# A nanobody against the helix and strand surface of ribosomal protein eL18

How does a binder grip a surface that mixes charges of both signs with bare backbone and a few hydrophobic side chains? Polar groups give up water on burial and need partners in return, while a charge that attracts one residue may repel its neighbour. That is the problem at this site on archaeal large ribosomal subunit protein eL18.

Target sequence: MARKKRVNQALYDASIKLRILGKKGGGKIWTVLADMLLLPKRRRVCVNVLKINRETSPGETVAVAGKVLGNGSIDHPVTVSAYSFSSAARRKILDAGGRCISLEELAKENPKGSNIRVIR

Starting nanobody: EVQLVESGGGLVQAGGSLRLSCAASGSISSITNMGWYRQAPGKQRVVVASITSNGEIGYSNSVKGRFTISRDNAKNTVYLQMNSLKPEDTAVYYCWLWLGSNSQYWGQGTQVTVSS

Modelled complex:
Amino acid sequence: MARKKRVNQALYDASIKLRILGKKGGGKIWTVLADMLLLPKRRRVCVNVLKINRETSPGETVAVAGKVLGNGSIDHPVTVSAYSFSSAARRKILDAGGRCISLEELAKENPKGSNIRVIR
Amino acid sequence: EVQLVESGGGLVQAGGSLRLSCAASGSISSITNMGWYRQAPGKQRVVVASITSNGEIGYSNSVKGRFTISRDNAKNTVYLQMNSLKPEDTAVYYCWLWLGSNSQYWGQGTQVTVSS
Repeated sequence: MARKKRVNQALYDASIKLRILGKKGGGKIWTVLADMLLLPKRRRVCVNVLKINRETSPGETVAVAGKVLGNGSIDHPVTVSAYSFSSAARRKILDAGGRCISLEELAKENPKGSNIRVIR
Repeated sequence: EVQLVESGGGLVQAGGSLRLSCAASGSISSITNMGWYRQAPGKQRVVVASITSNGEIGYSNSVKGRFTISRDNAKNTVYLQMNSLKPEDTAVYYCWLWLGSNSQYWGQGTQVTVSS
């Protein structure tokens, strides 16, 4: 039989991984992001590339505890870390010279979480 | 310290081709992005093309279909094949790379001039 937790299992697993990485690396940001991933569906973070463009400068790193969507434009390179990306968002970020990585990948690269902007 | 050595610029007629290359050396333990910017006279530097460490590629709209970026990881070298060149492509082209969080490095630039 299907369980409701299978619908949320990927988010839960991602949250658990972030908590473990945050505890090992000492970065409180990863615990904060892990909590945000588990927010109720109507409160989950969705951020369009327009907001990322407006709130960042070239070369910055941002973390989104949710989905990045493709509305608007982005005109400079940003490392964008998120739970997931729409195909339009990924294309726009890459074409501006940035990169798209998972929250787990960023936590491994930067365990202390320094110089990361959280966008919600 | 990081060193970037660019080559391949020059003068070419419209419709022609050039291939730029850029070799990276020094303290380059974790390159996340490599690519090319260009700066036309009186303008700001803008992204032309980039390639990530896992092979994802981006191009500005003005060069899509004409330029191809590629990377030789063994040589830490990035290439830009520039076909169907137009006078509006005239600029100084800068090799660019990113190391980890927020560490960016630039080459000295190579002039590309496309005559009509």

Numbering is sequential along each chain and follows no antibody scheme. All structures and binding effects here are computed predictions, and none is measured.

At the start, the binder's CDR1 lies against target Gly97 to Arg99, CDR2 follows the target helix from Arg90 to Asp95, and CDR3 rests near target Pro77. Each mutant is made from the incumbent, the best design so far, and compared with it.

## Around target Arg99 and Glu109

The first mutant changes binder glycine 100 to arginine, at a CDR3 position with no steady target contact. Predicted binding improves, and this becomes the incumbent. Arg100 lies against target Glu109 and forms a salt bridge with it. Elsewhere, binder Asn102 gains a hydrogen bond to the backbone of target Gly59, and binder Thr52 leaves target Arg99. Reaching Glu109 may help, as may simply replacing a flexible glycine.

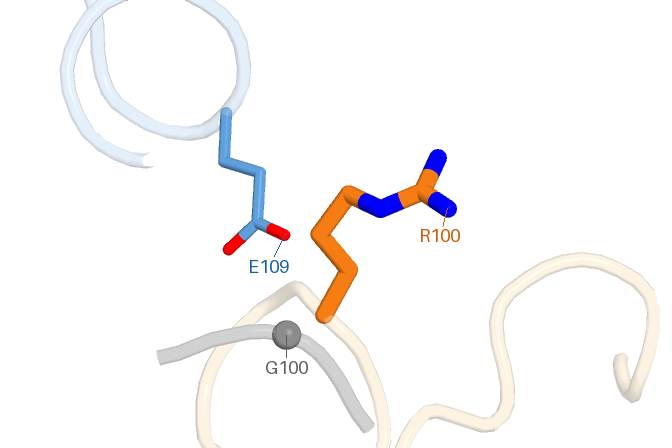
Binder glycine 100 to arginine beside target Glu109, with the old residue gray, the new one orange and the target blue. Here and below, any dashes link polar atoms that lie close in one sampled model; the text counts only contacts that most of the models share.

In CDR1, binder threonine 32 to glutamate replaces a side chain resting on target Arg99. By the model, this mutant is far less likely to bind. Glu32 forms a salt bridge with Arg99 but also sits near target Glu109, so repulsion and the cost of desolvating a carboxylate probably outweigh the attraction.

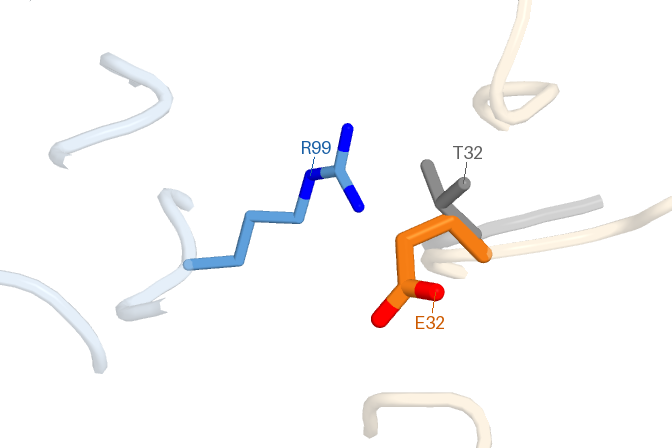
Binder threonine 32 to glutamate, with target Arg99.

## CDR1, CDR2 and the target helix

Four binder edits come together: threonine 32 to glutamine, serine 50 to asparagine, glutamate 56 to aspartate and tyrosine 59 to histidine. On the target, the threonine touches Arg99, the serine grazes Leu94 and Gly97, the glutamate meets Arg90 and Leu94, and the tyrosine's backbone bonds to Asp95. Predicted binding falls sharply.

Binder Asp56 and His59 preserve the old contacts, and Gln32 and Asn50 add hydrogen bonds to target Thr79 and the Gly98 backbone. However, CDR3 loses contacts with target Pro77, Val78 and Gly59. No single edit can be blamed.

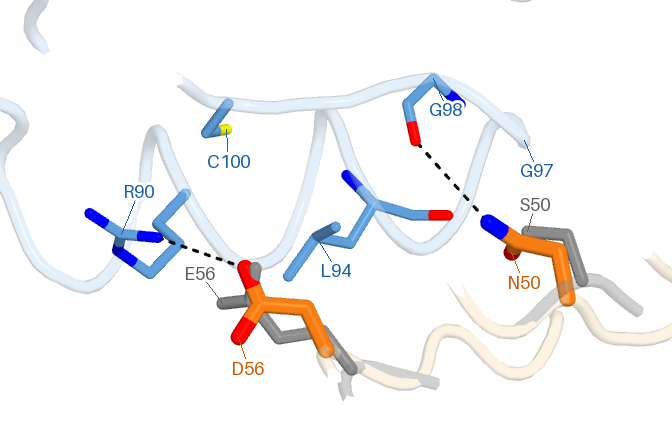
Binder glutamate 56 to aspartate and serine 50 to asparagine, with target Arg90, Leu94, Gly97 and Gly98.

Binder methionine 34 to glutamate alters a CDR1 residue with no lasting target contact. Predicted binding is essentially unchanged, and the methionine stays. Glu34 also makes no steady contact, which may explain the indifference despite some shifts elsewhere.

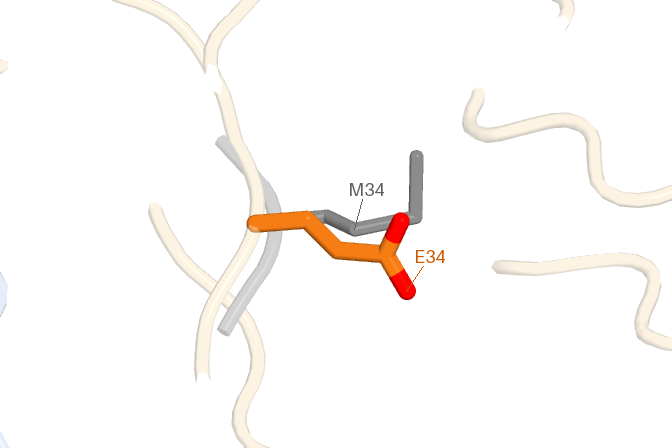
Binder methionine 34 to glutamate, with no target residue near enough to draw.

In CDR2, binder glycine 58 to serine adds a side chain where the chain brushes target Leu94 and Asp95. The model finds binding much less likely and cannot place the nanobody reliably. Perhaps the helix leaves no room, or the binder needs a backbone conformation that favors glycine.

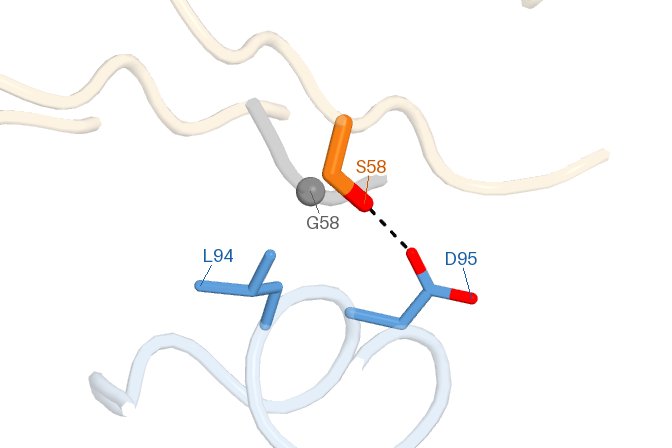
Binder glycine 58 to serine, with target Leu94 and Asp95.

## From target Pro77 across to the helix

Binder tryptophan 98 to leucine shrinks a CDR3 side chain that lies on target Gly59, Pro77 and Val78. The mutant is more likely to bind, by the model, and Leu98 joins Arg100 in the incumbent. Leucine only skims target Thr79, and binder Asn102 loses its bond to Gly59. The contacts do not explain the gain, though the bulky indole may have fitted awkwardly.

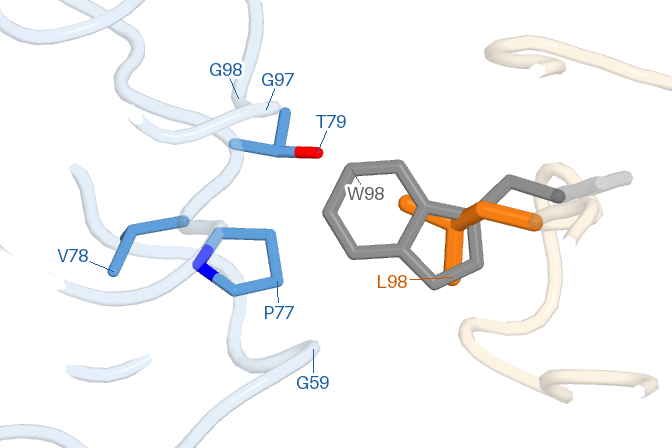
Binder tryptophan 98 to leucine, with target Gly59, Pro77, Val78 and Thr79.

Binder isoleucine 57 to lysine changes a CDR2 residue whose backbone bonds to target Arg91. Predicted binding holds level, and the edit is not kept. The bond survives, as one would expect of a main-chain interaction.

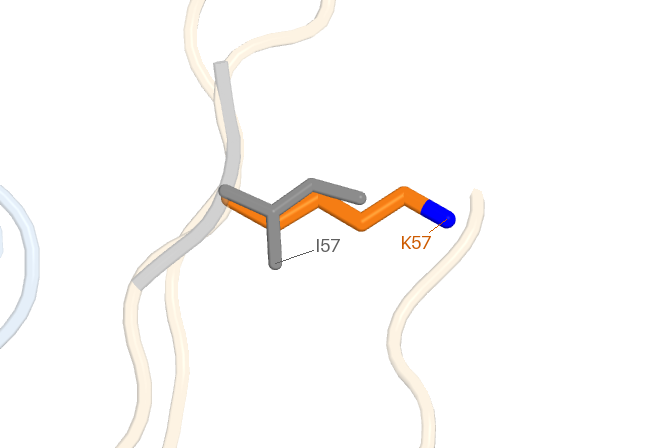
Binder isoleucine 57 to lysine, with no target residue close enough to show.

In CDR1, binder asparagine 33 to tyrosine replaces an amide that hydrogen-bonds to the backbone of target Gly97 and Gly98. Predicted binding is greatly reduced, and no dependable pose emerges. A short amide suits exposed peptide groups, and a large ring probably cannot reproduce that close fit.

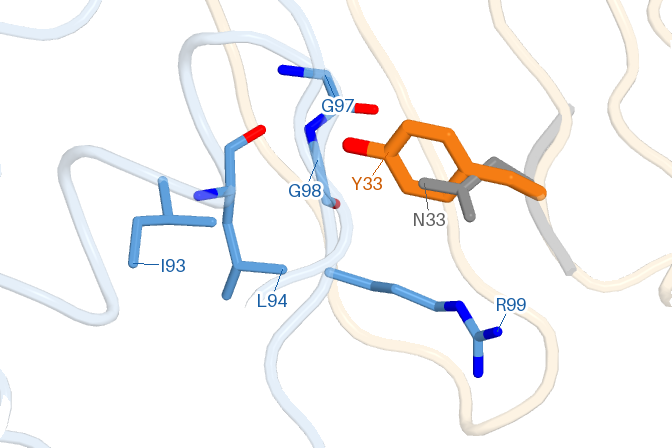
Binder asparagine 33 to tyrosine, laid onto the earlier pose beside target Leu94, Gly97, Gly98 and Arg99.

## Along CDR3

Binder asparagine 102 to leucine removes a side chain that now hydrogen-bonds to target Thr61. This mutant is far less likely to bind, by the model. Leu102 hardly reaches Thr61, while binder Asn33 gains contact with target Arg99. The cost could lie in the lost bond or in putting hydrophobic bulk at a polar spot.

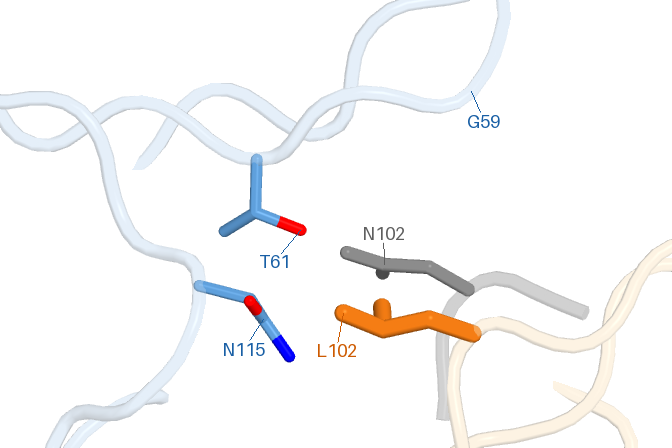
Binder asparagine 102 to leucine, with target Gly59, Thr61 and Asn115.

Binder arginine 100 to asparagine replaces the salt-bridge partner of target Glu109. Predicted binding is about the same, and Arg100 stays. Asn100 only brushes target Arg99 and Glu109, while binder Asn102 gains a bond to the backbone of target Asn115. The salt bridge therefore seems dispensable, although the new bond may compensate.

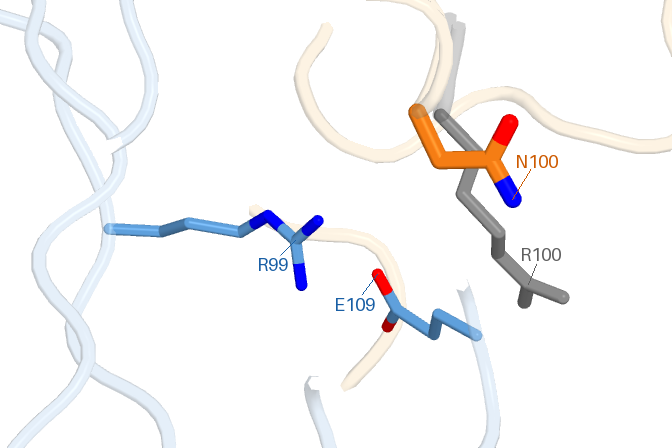
Binder arginine 100 to asparagine, with target Arg99 and Glu109.

Binder leucine 98 to threonine alters the residue that skims target Thr79. Here predicted binding is reduced. Thr98 has no steady contact, and binder Trp96 comes off target Pro77. Since leucine outperforms both tryptophan and threonine, a medium-sized hydrophobic residue may support this loop best.

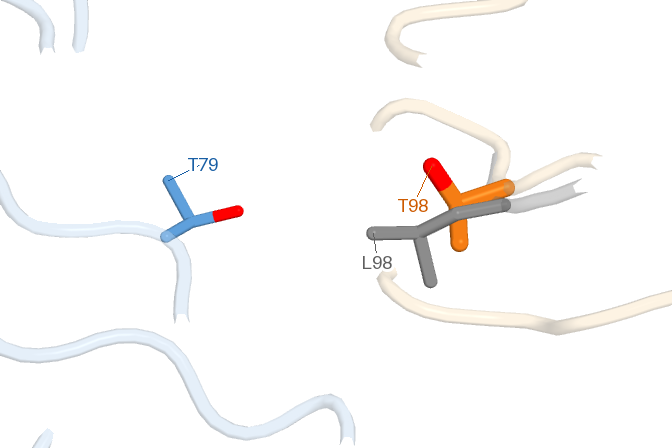
Binder leucine 98 to threonine, with target Thr79.

## Target Gly97, Gly98 and their flanks

One mutant combines binder asparagine 33 to aspartate, tyrosine 59 to isoleucine, leucine 98 to glycine and arginine 100 to lysine. The old residues meet the target's glycine pair, Asp95, Thr79 and Glu109, respectively. Predicted binding drops steeply, leaving no trustworthy pose. Aspartate cannot donate hydrogen bonds as asparagine does, but its effect is not isolated.

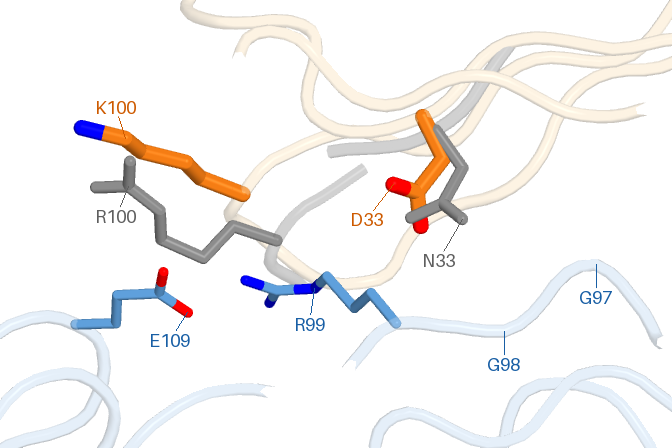
Binder asparagine 33 to aspartate and arginine 100 to lysine, laid onto the earlier pose beside target Gly97, Gly98 and Glu109.

Another joins binder threonine 32 to arginine, asparagine 33 to methionine, glutamate 56 to alanine and arginine 100 to isoleucine. The old target partners are Arg99, the glycine pair, Arg90 with Leu94, and Glu109. By the model, binding becomes far less likely, and the docking is uncertain. Removing several polar partners while adding a positive charge near Arg99 may be collectively costly.

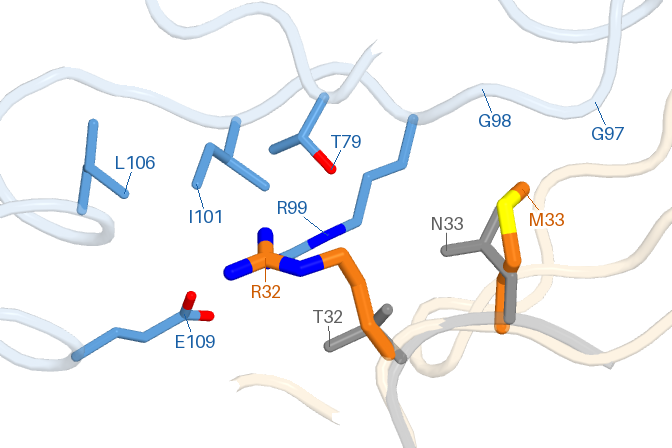
Binder asparagine 33 to methionine and threonine 32 to arginine, overlaid on the earlier pose with target Gly97, Gly98, Arg99 and Glu109.

On its own, binder arginine 100 to phenylalanine puts a ring in place of the charge paired with target Glu109. Predicted binding declines. Phe100 still lies against Glu109, without a salt bridge. Because neutral asparagine is tolerated, the likelier problem is a rigid aromatic ring beside a carboxylate.

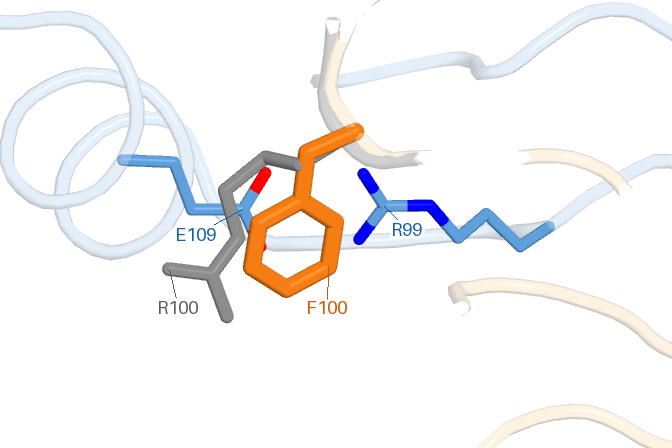
Binder arginine 100 to phenylalanine, with target Arg99 and Glu109.

Next come binder asparagine 33 to aspartate, serine 50 to aspartate, isoleucine 57 to serine and tryptophan 96 to arginine. In that order, the originals bond to the target's glycine pair, graze Gly97, bond to Arg91 and rest on Pro77. Predicted binding is much reduced, with no settled pose. Carboxylates facing backbone carbonyls could be responsible, as could losing the tryptophan.

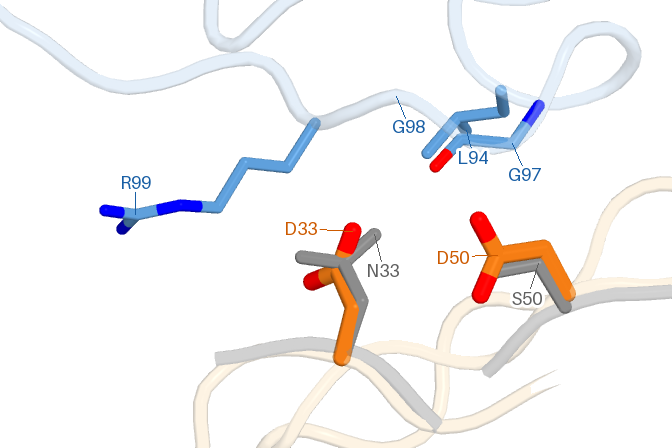
Binder asparagine 33 and serine 50 each to aspartate, overlaid on the earlier pose with target Leu94, Gly97 and Gly98.

Binder threonine 32 to glutamine, isoleucine 57 to arginine, glycine 58 to arginine and arginine 100 to proline span all three CDRs. The outer two positions touch target Arg99 and Glu109, and the middle two lie along the helix. The model makes this mutant far less likely to bind and gives no reliable placement. Crowding and repulsion near target Arg91 are plausible, but the edits cannot be separated.

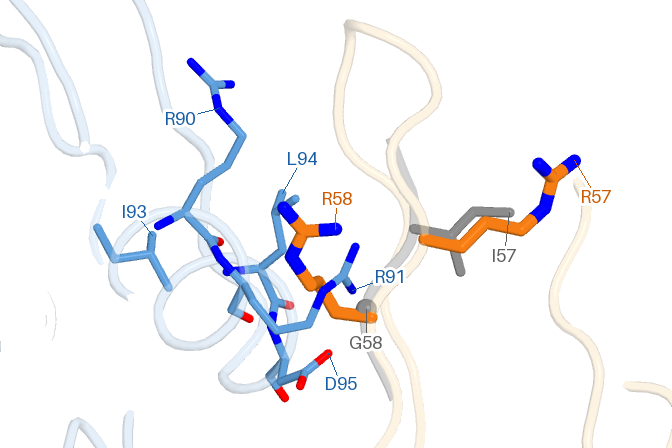
Binder glycine 58 and isoleucine 57 each to arginine, laid onto the earlier pose beside target Arg90, Arg91, Leu94 and Asp95.

## The rim and centre of the interface

A further mutant carries binder asparagine 54 to serine, isoleucine 57 to lysine, leucine 99 to phenylalanine and asparagine 102 to glycine. Asn54 and Leu99 have no steady contacts, while Ile57 bonds to target Arg91 and Asn102 to target Thr61. Predicted binding improves, and all four edits enter the incumbent.

Ser54 and Phe99 still lack steady partners, Lys57 only grazes target Arg91 and Leu94, and Gly102 brushes target Gly59. Binder Trp96 now also rests on target Gly97. The loops may seat better, but no edit can take the credit alone. The Thr61 bond is evidently not essential here.

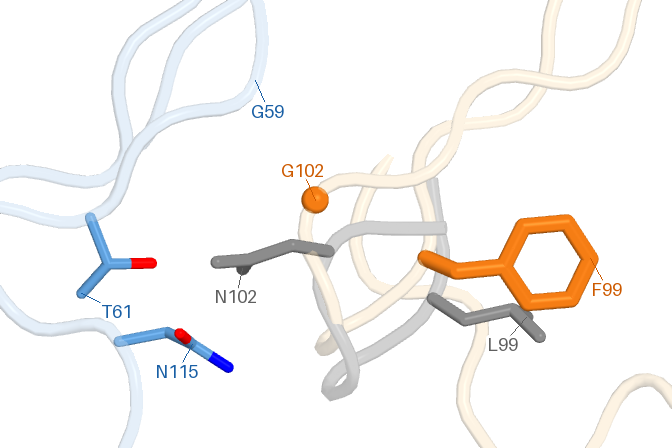
Binder asparagine 102 to glycine and leucine 99 to phenylalanine, with target Gly59, Thr61 and Asn115.

Binder threonine 32 to aspartate, glycine 58 to methionine, tryptophan 96 to tyrosine and glycine 102 to tyrosine follow together. The old target neighbours are Arg99, Leu94 with Asp95, Pro77 with Gly97, and Gly59. Predicted binding falls a long way. The nanobody docks differently, with Tyr102 on the target helix, Met58 on target Pro77 and Ala96, and Asp32 near the like charge of target Asp95. This suggests that the original fit cannot accommodate the combination.

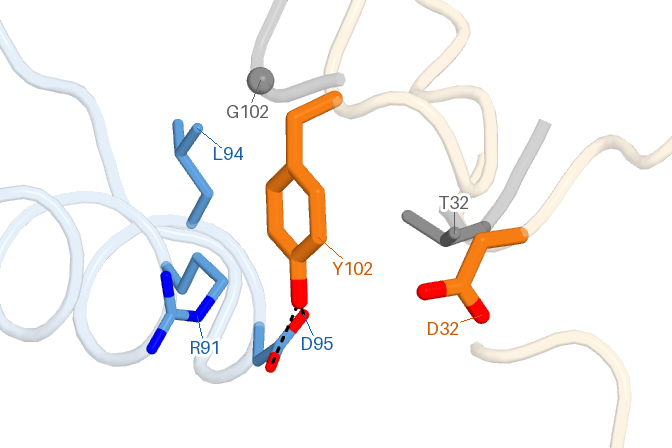
Binder glycine 102 to tyrosine and threonine 32 to aspartate, with the old binder laid onto the new pose beside target Arg91, Leu94 and Asp95.

Binder arginine 100 to isoleucine again replaces the partner of target Glu109. Predicted binding shows no clear change, so the incumbent stands. Ile100 keeps contact with Glu109 without a salt bridge, another sign that charge is optional here.

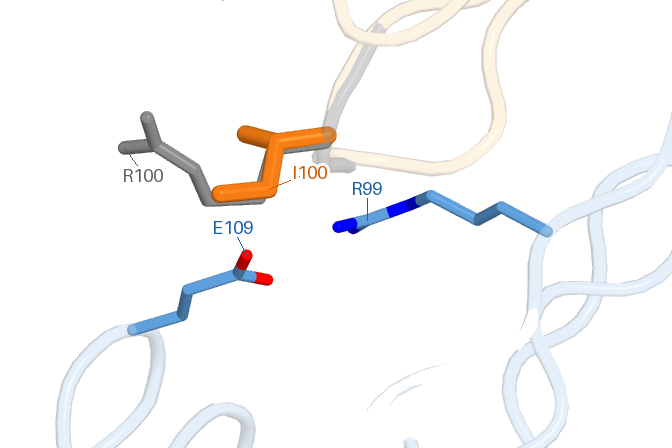
Binder arginine 100 to isoleucine, with target Arg99 and Glu109.

## The whole interface

The best design carries Ser54, Lys57, Leu98, Phe99, Arg100 and Gly102. By the model, it is far more likely to bind than the starting nanobody, and its interface is confidently predicted.

Final sequence: EVQLVESGGGLVQAGGSLRLSCAASGSISSITNMGWYRQAPGKQRVVVASITSSGEKGYSNSVKGRFTISRDNAKNTVYLQMNSLKPEDTAVYYCWLLFRSGSQYWGQGTQVTVSS

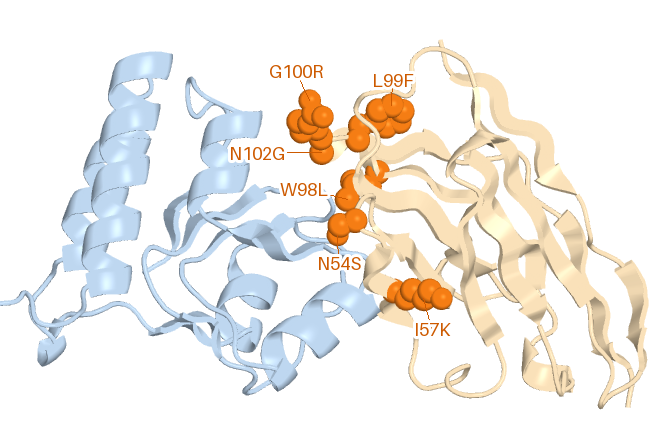
The final complex, with the target pale blue, the binder pale orange and side chains that differ from the start as orange spheres.

The predictions favor a compact, neutral centre: the amide of binder Asn33 on the backbone of target Gly97 and Gly98, Thr32 and Thr52 against target Arg99, and aromatic Trp96 on target Pro77 and Gly97. Along the helix, binder Glu56 and Lys64 pair with target Arg90 and Asp95, the backbone of binder Tyr59 bonds to Asp95, and binder Val47 covers target Ala96. Of these binder positions, only 32 and 33 are tested singly.

In CDR3, the predictions favor leucine at 98 and accept arginine, asparagine or isoleucine at 100, with asparagine or glycine at 102. They argue against a side chain at 58, glutamate at 32, an aromatic ring at 33 or 100, and hydrophobic bulk at 102. On this surface, an added salt bridge or hydrogen bond appears to matter less than preserving the close fit around it.